# Side-chain substitutions in a minibinder against an Entamoeba flavodoxin-like protein

The target is a flavodoxin-like domain-containing protein from Entamoeba, possibly a single domain of it.

Target sequence: MTKPLIIYYSNIKSLSGEIAHKLALAVHGDIYEVKTPKLYYRSQLNRDGTNKISKIPIIYDALDFTPYNPIYIVGETSGKYVIGPIRSWMEQNKSILTGSEKEFVYCIFGRKPDRSIKSMKAILGQPRDIIMIDTFEYPLDLHTFLHPSLPTTKKNEPFKLKLQHFIHS

Starting binder sequence: STKKRLKRLINEAIKELKKEGVSSKRIEKVIKQVQKDSDPDNDPEDILSFILDALIDLLLMGGNDNAYEEIYQ

Computed backbone of the complex, before any changes:
Amino acid sequence: MTKPLIIYYSNIKSLSGEIAHKLALAVHGDIYEVKTPKLYYRSQLNRDGTNKISKIPIIYDALDFTPYNPIYIVGETSGKYVIGPIRSWMEQNKSILTGSEKEFVYCIFGRKPDRSIKSMKAILGQPRDIIMIDTFEYPLDLHTFLHPSLPTTKKNEPFKLKLQHFIHS
Amino acid sequence: STKKRLKRLINEAIKELKKEGVSSKRIEKVIKQVQKDSDPDNDPEDILSFILDALIDLLLMGGNDNAYEEIYQ
Repeated sequence: MTKPLIIYYSNIKSLSGEIAHKLALAVHGDIYEVKTPKLYYRSQLNRDGTNKISKIPIIYDALDFTPYNPIYIVGETSGKYVIGPIRSWMEQNKSILTGSEKEFVYCIFGRKPDRSIKSMKAILGQPRDIIMIDTFEYPLDLHTFLHPSLPTTKKNEPFKLKLQHFIHS
Repeated sequence: STKKRLKRLINEAIKELKKEGVSSKRIEKVIKQVQKDSDPDNDPEDILSFILDALIDLLLMGGNDNAYEEIYQ
């Protein structure tokens, strides 16, 4: 019997952690946080978004994937790619994961996620499913921007319904 | 619109930075560096979002000049 595994990266208080924990609860999965040797500022992560091969190092941790299927990969958009630490993790584990019968679910949030999905497919191939959380709408004030929350109902209703349907089906 | 909301947030961040004593010249330098570093394929809203993030990083550093310089290395 296999169990879902949720892969995520969080720099400071980000939506990535909240999404990963909600997914883990919903699918009864384990969580694995990709770690970096130091704290990176958002602007450094954005600058790395011009690199197809991320220059953000990650702490190596040899995972045993045997008990896990599917693998959920939670990614924040970074230009046309996914955020560097997640790109690095995918590249490091590419050989092991693509040489197995593991299924992937790409869970993408941020601006224009179709570009990031294309880049993830180029690394690990076609996913079993895609979960898109469009966090595209910027708030009207700086305080709200500094204290982000998951998107509210109206503009993201189809994504919420899709996620809810996927989880409960 | 997204562009309008991003410009509004950038202006608010600039105001907060000036309140913290960061000069207009230094703010302009950060903005120019983000534009210089951006991928030519990024659309204008990507660039504005990167500018906003850089200004927020500067604001969150609380005026720590040494940590600020690491953003561009």

All structures and binding outcomes described here are computed predictions, and none has been measured.

1. Glu45→Ala, in the binder's third helix, scores level with the parent sequence, the best design so far. The glutamate forms a salt bridge with target Arg111, which alanine only grazes, and binder Asp39 also loses contact with target Thr50. The bridge may be dispensable because binder Asp43 and Asp46 pair with the same arginine. The parent sequence is kept.

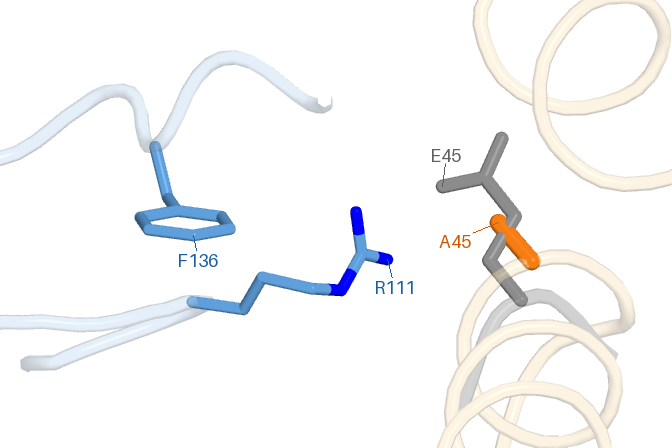
Glu45→Ala beside target Arg111 and Phe136, with the old side chain in gray, the new one in orange and target residues in blue. In every panel, a dashed line is a polar contact in that particular model; the discussion ignores those that don't recur across predictions.

2. Together, Glu45→Met and Asp57→Ser score far below the parent sequence and are discarded. Both lie in helix 3, where Glu45 pairs with target Arg111, and Asp57 rests against target Tyr41 while hydrogen-bonding to the side chain and backbone of target Ser43. The variant cannot be placed reliably on the target, so its contacts are unknown. Since position 45 tolerates alanine, suspicion falls on the loss of Asp57, although methionine may contribute.

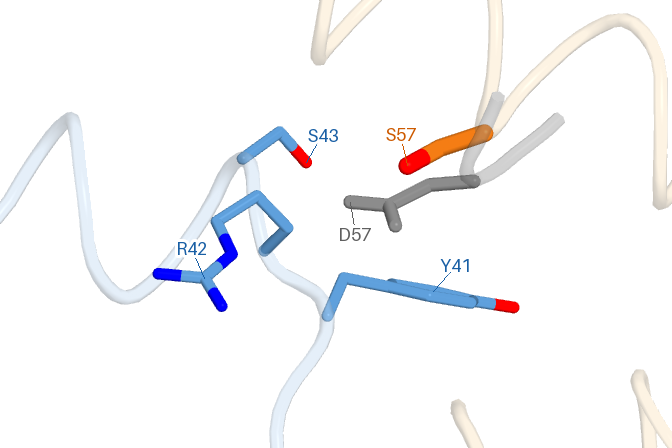
Asp57→Ser with target Tyr41, Arg42 and Ser43.

3. Leu59→Phe, also in helix 3, is expected neither to help nor to hurt. Leucine only brushes target Leu142, whereas the larger ring lies against target Leu146 and His147. In helix 1, however, binder Glu12 loses its hydrogen bond to the Leu142 backbone, Leu9 leaves target Asp141, and Thr2 trades target Tyr138 for Phe136. Gains and losses may cancel, and Leu59 stays.

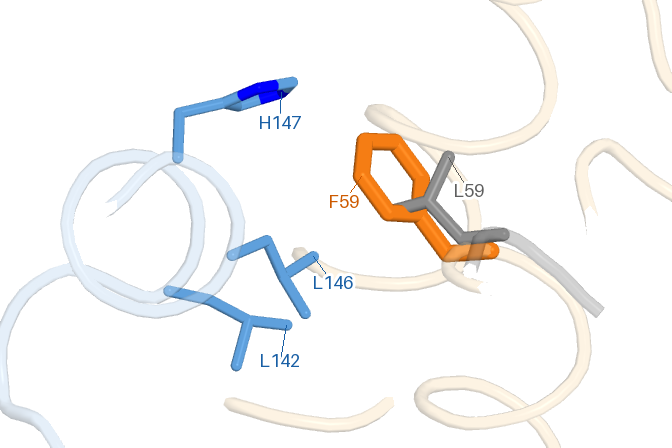
Leu59→Phe with target Leu142, Leu146 and His147.

4. With Arg5→Ile in helix 1, the variant scores about the same as the parent sequence. Arginine makes a salt bridge to target Glu137, hydrogen-bonds to the backbone of target Tyr138, and lies along Tyr138 and Leu140. Isoleucine keeps only a glancing contact with Tyr138, and binder Thr2 and Leu52 lose their packing too. New contacts may compensate, as binder Glu45 reaches target Lys112 and binder Tyr68 meets target Ser43. Arg5 is retained.

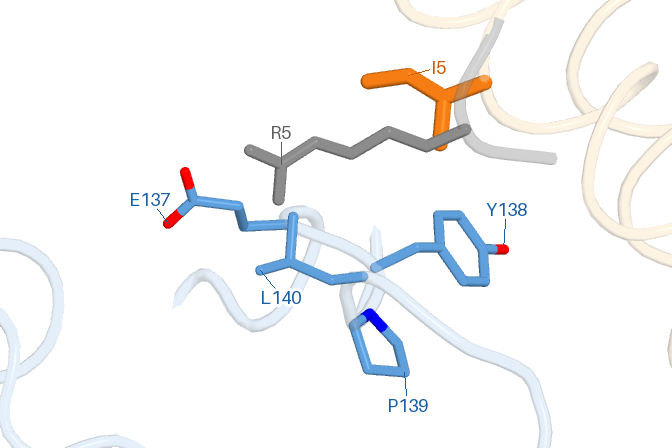
Arg5→Ile with target Glu137, Tyr138, Pro139 and Leu140.

5. Asp37→Tyr, in helix 2, leaves predicted binding essentially unchanged. Aspartate both touches target Arg47 and pairs with its charge. Tyrosine gives up the salt bridge but keeps the contact, and binder Tyr68 settles against target Ser43 and Arg47. Aromatic rings sit well against arginine, which may make this an even exchange. The substitution is not adopted.

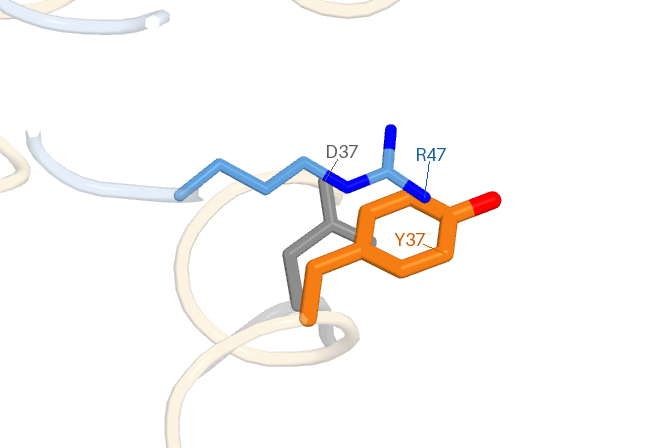
Asp37→Tyr with target Arg47.

6. The variant combining Leu52→Lys in helix 3 with Glu70→Tyr in helix 4 scores on a par with the parent sequence and is set aside. Lysine preserves the leucine's contact with target Phe145 and adds target Tyr138, plausibly through the hydrocarbon part of its side chain. Position 70 remains peripheral: glutamate skims target Gln44, and tyrosine skims both Gln44 and Lys38.

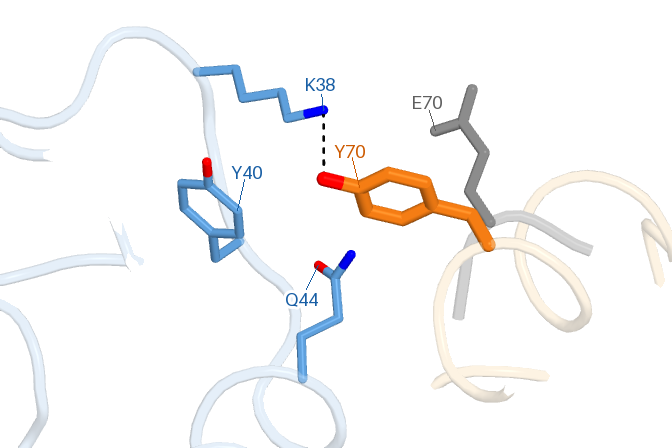
Glu70→Tyr with target Lys38, Tyr40 and Gln44.

7. Leu60→Glu, in helix 3, scores above the parent sequence. Leucine has no lasting contact with the target, but glutamate forms a salt bridge with Lys13 in a target loop. Binder Tyr72 also gains packing against target Arg47. The likely source of the improvement is that an idle hydrophobic side chain now complements a nearby positive charge. This variant becomes the parent sequence.

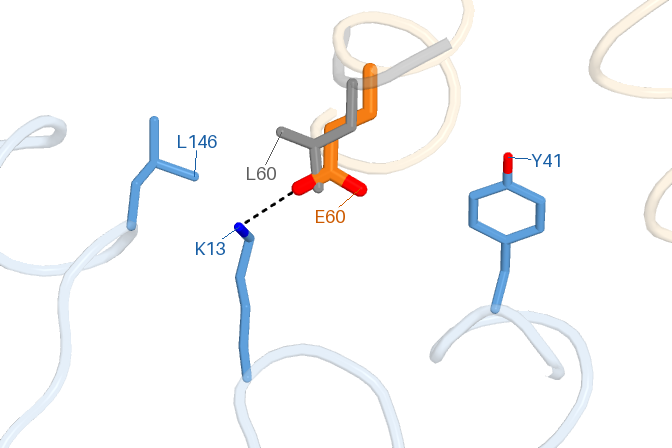
Leu60→Glu with target Lys13, Tyr41 and Leu146.

8. No real change is expected from Gln33→Lys in helix 2. Glutamine makes no persistent target contact, and lysine brings a positive charge close to target Arg47. Any repulsion appears small, perhaps because a flexible side chain at the edge of the interface can turn toward solvent. Gln33 remains.

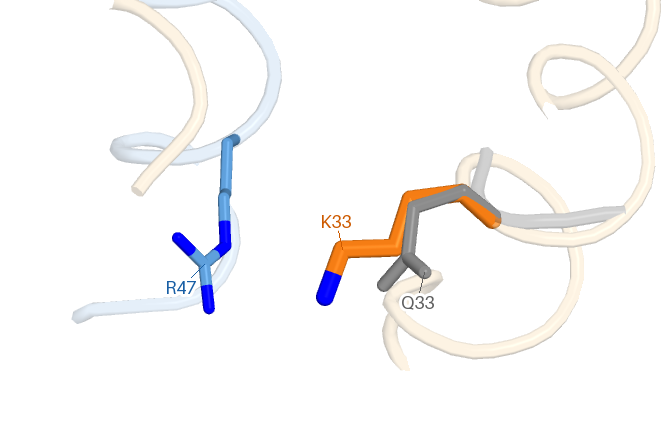
Gln33→Lys with target Arg47.

9. Glu45→Arg with Tyr72→Glu is expected to hurt greatly. In helix 3, the salt bridge to target Arg111 gives way to two positive charges close together. In helix 4, Tyr72 lies against target Ser43 and Arg47 and hydrogen-bonds to Arg47 through its own backbone, while glutamate holds no stable contact. The binder shifts, and its Arg5, Arg8 and Leu9 lose packing against target Tyr138 and Leu140. Repulsion, loss of the ring or both could be responsible, and neither substitution is kept.

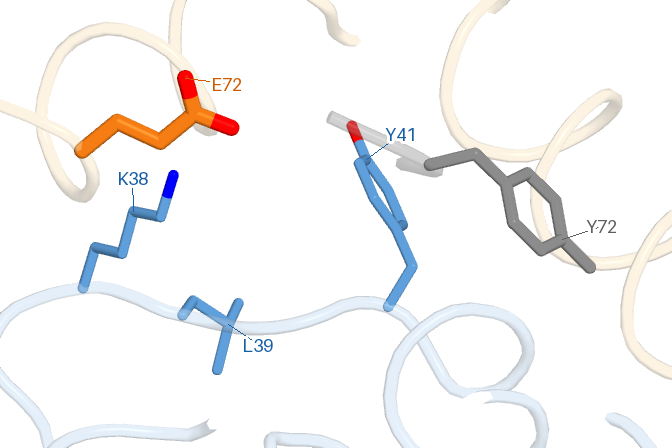
Tyr72→Glu with target Lys38, Leu39 and Tyr41, the old binder being laid onto the new pose.

10. Asp43→Ser, in the loop before helix 3, scores below the parent sequence. Aspartate bridges to both Arg111 and Lys112 of the target, while neutral serine offers only a hydrogen bond to Lys112. Farther away, binder Leu9 loses target Tyr138 and Phe145, and binder Glu12 loses its bond to the target Leu142 backbone. A new salt bridge from binder Glu70 to target Lys38 does not make up the difference. The basic loop seems to need the charge of Asp43, which stays.

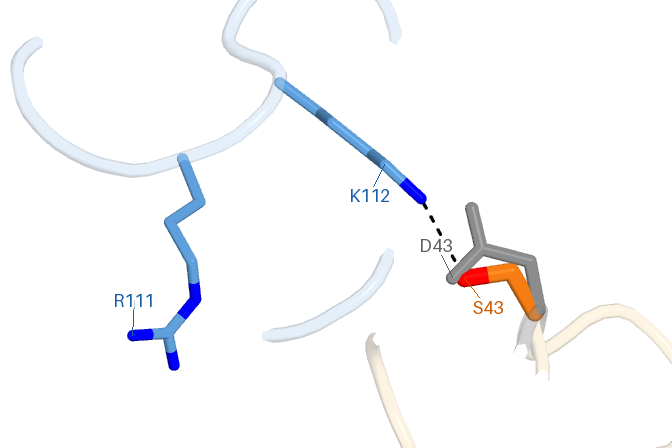
Asp43→Ser with target Arg111 and Lys112.

11. Asp57→Gln in helix 3 and Ile71→Gln in helix 4 yield a variant that scores far below the parent sequence, and it is dropped. No dependable binding arrangement emerges. The pair removes the aspartate that hydrogen-bonds to target Ser43 and the isoleucine that nestles against target Tyr41 and Gln44. Glutamine can hydrogen-bond, but it is longer than aspartate, uncharged, and more polar than isoleucine, so it may fit poorly at either site.

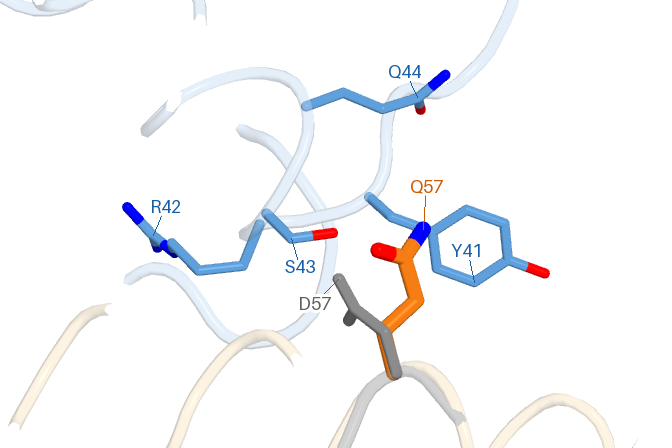
Asp57→Gln with target Tyr41, Arg42, Ser43 and Gln44, the variant being laid onto the earlier design's pose.

12. Glu12→Gln in helix 1, paired with Ser49→Leu in helix 3, scores much like the parent sequence. Glutamate lies against target Leu142 and hydrogen-bonds to its backbone, whereas glutamine hardly reaches it. Serine only grazes target Arg111 and Tyr138, but leucine fits against target Phe136 and Phe145. That hydrophobic gain may offset a looser helix 1, where Arg8 and Leu9 also lose target Leu140 and Tyr138, respectively. The pair is not carried forward.

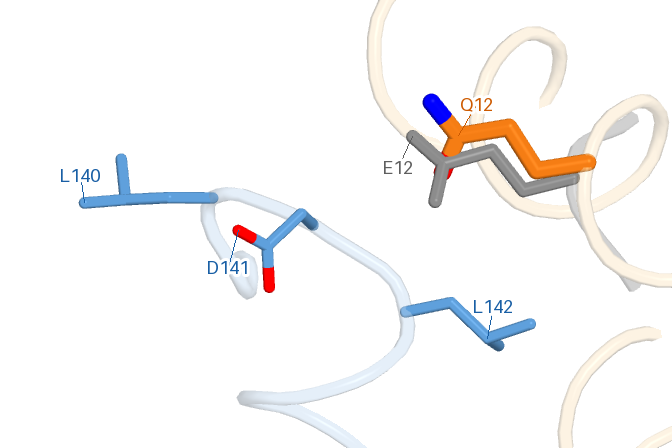
Glu12→Gln with target Leu140, Asp141 and Leu142.

13. Asn11→Arg, in helix 1, is expected to make little difference. Neither side chain engages the target consistently, so the added length and charge apparently have no partner to act on. The parent sequence stands.

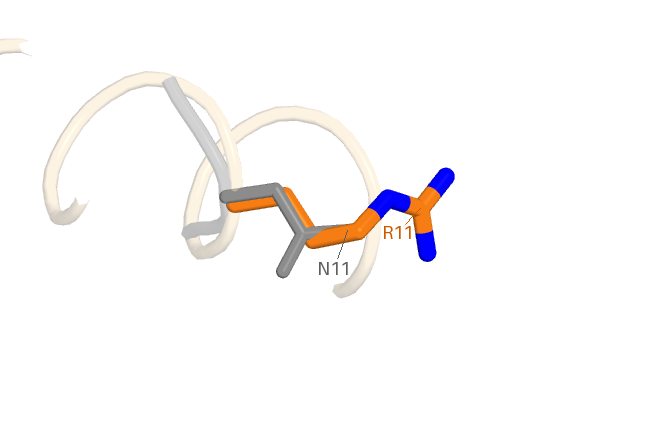
Asn11→Arg, with no target residue close enough to be drawn.

14. The combination of Leu9→Asn and Glu60→Ile is expected to hurt. In helix 1, Leu9 sits against target Tyr138, Asp141 and Phe145, while polar asparagine merely brushes target Leu140 and Leu142. Binder Thr2 and Arg5 lose Tyr138 as well. In helix 3, isoleucine forfeits the salt bridge to target Lys13 and finds no replacement. Both losses plausibly matter, despite some new packing elsewhere, such as binder Leu59 against target Leu146. The variant is discarded.

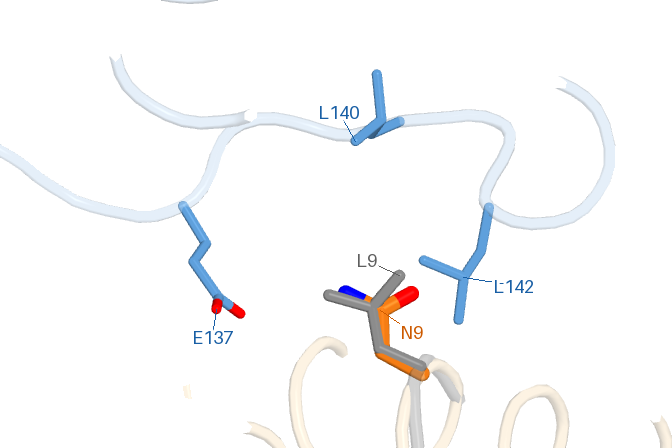
Leu9→Asn with target Glu137, Leu140 and Leu142, the old binder being laid onto the new pose.

15. Glu60→Arg in helix 3, together with Ile71→Asp in helix 4, scores below the parent sequence. Arginine cannot pair with target Lys13 and lies against target Pro148 instead. Aspartate gives up the isoleucine's packing against target Tyr41 and Gln44 and its backbone hydrogen bond to Gln44, only skirting Lys38 and Gln44. Binder Ala67 picks up contacts with Tyr41 and Gln44, apparently without fully compensating. The cost cannot be divided between the substitutions, and Glu60 and Ile71 both stay.

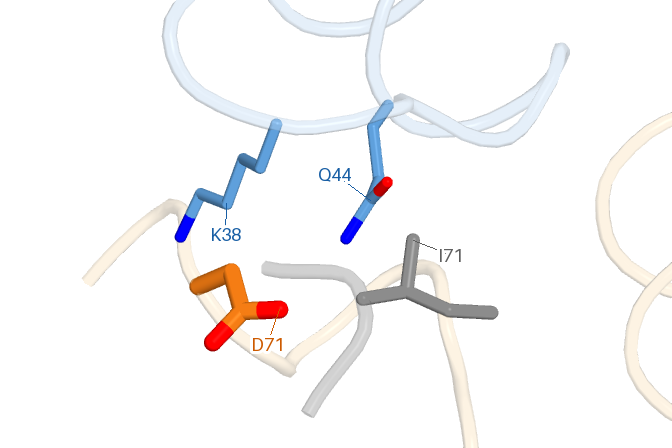
Ile71→Asp with target Lys38 and Gln44, the old binder being laid onto the new pose.

16. A large loss is expected from Leu6→Lys with Asp57→Ser, and neither is adopted. The variant has no reliable placement on the target. Lysine puts a charge where helix 1 meets the ring of target Tyr138, and serine in helix 3 may be too short to preserve the aspartate's hydrogen bonds to target Ser43. All three variants lacking Asp57 fare very poorly with different accompanying substitutions, which implicates this residue without isolating it.

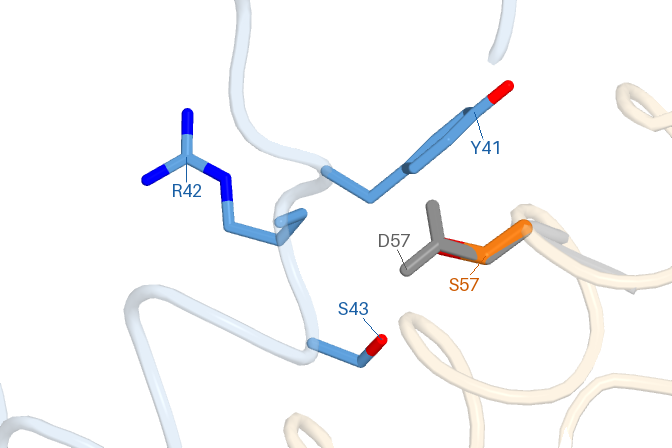
Asp57→Ser with target Tyr41, Arg42 and Ser43, the variant being laid onto the earlier design's pose.

17. Met61→Val in helix 3 and Tyr72→Phe in helix 4 together score above the parent sequence. Valine maintains the methionine's contact with target Tyr41. Phenylalanine meets target Ser43 and Arg47 more lightly than tyrosine does, and the backbone hydrogen bond to Arg47 now comes from binder Ile71. Binder Glu70 also gains a salt bridge with target Lys38. A slight reseating of helix 4 may explain the benefit, though neither substitution can be credited alone. Both are carried forward.

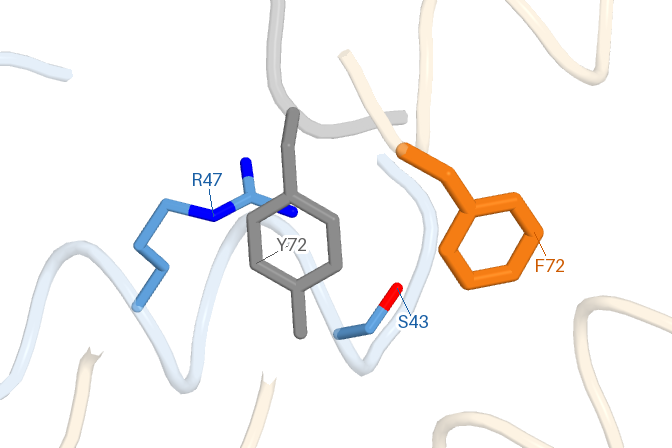
Tyr72→Phe with target Ser43 and Arg47.

The best design overall carries Leu60→Glu, Met61→Val and Tyr72→Phe. It scores far above the starting binder, and its interface is predicted with confidence.

Final binder sequence: STKKRLKRLINEAIKELKKEGVSSKRIEKVIKQVQKDSDPDNDPEDILSFILDALIDLLEVGGNDNAYEEIFQ

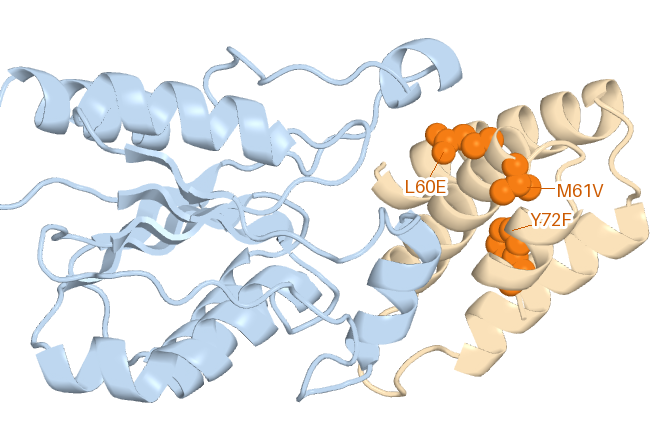
The final complex, with the target in pale blue, the binder in pale orange and side chains that differ from the start as orange spheres.

The predictions favor a binder that meets this target's basic residues with acidic side chains. The clearest cases are binder Glu60 opposite target Lys13 and binder Asp43 opposite target Arg111 and Lys112. Binder Asp37, Asp41, Glu45, Asp46 and Glu70 extend the pattern, although positions 37, 45 and 70 each tolerate an uncharged replacement. Aspartate also appears best kept at binder position 57, where it hydrogen-bonds to target Arg42 and Ser43 in the final design.

Hydrophobic side chains are favored at binder positions 6, 9 and 56, facing target Tyr138, Phe145 and Leu146, and at 61 and 71, facing target Tyr41. Position 72 does well with an aromatic ring. Most of these preferences are inferred from contacts and paired substitutions. The changes to avoid are replacing Asp57, removing the negative charge at 43 or 60 and, less certainly, placing a positive charge at 45 or polar side chains at 6, 9 and 71.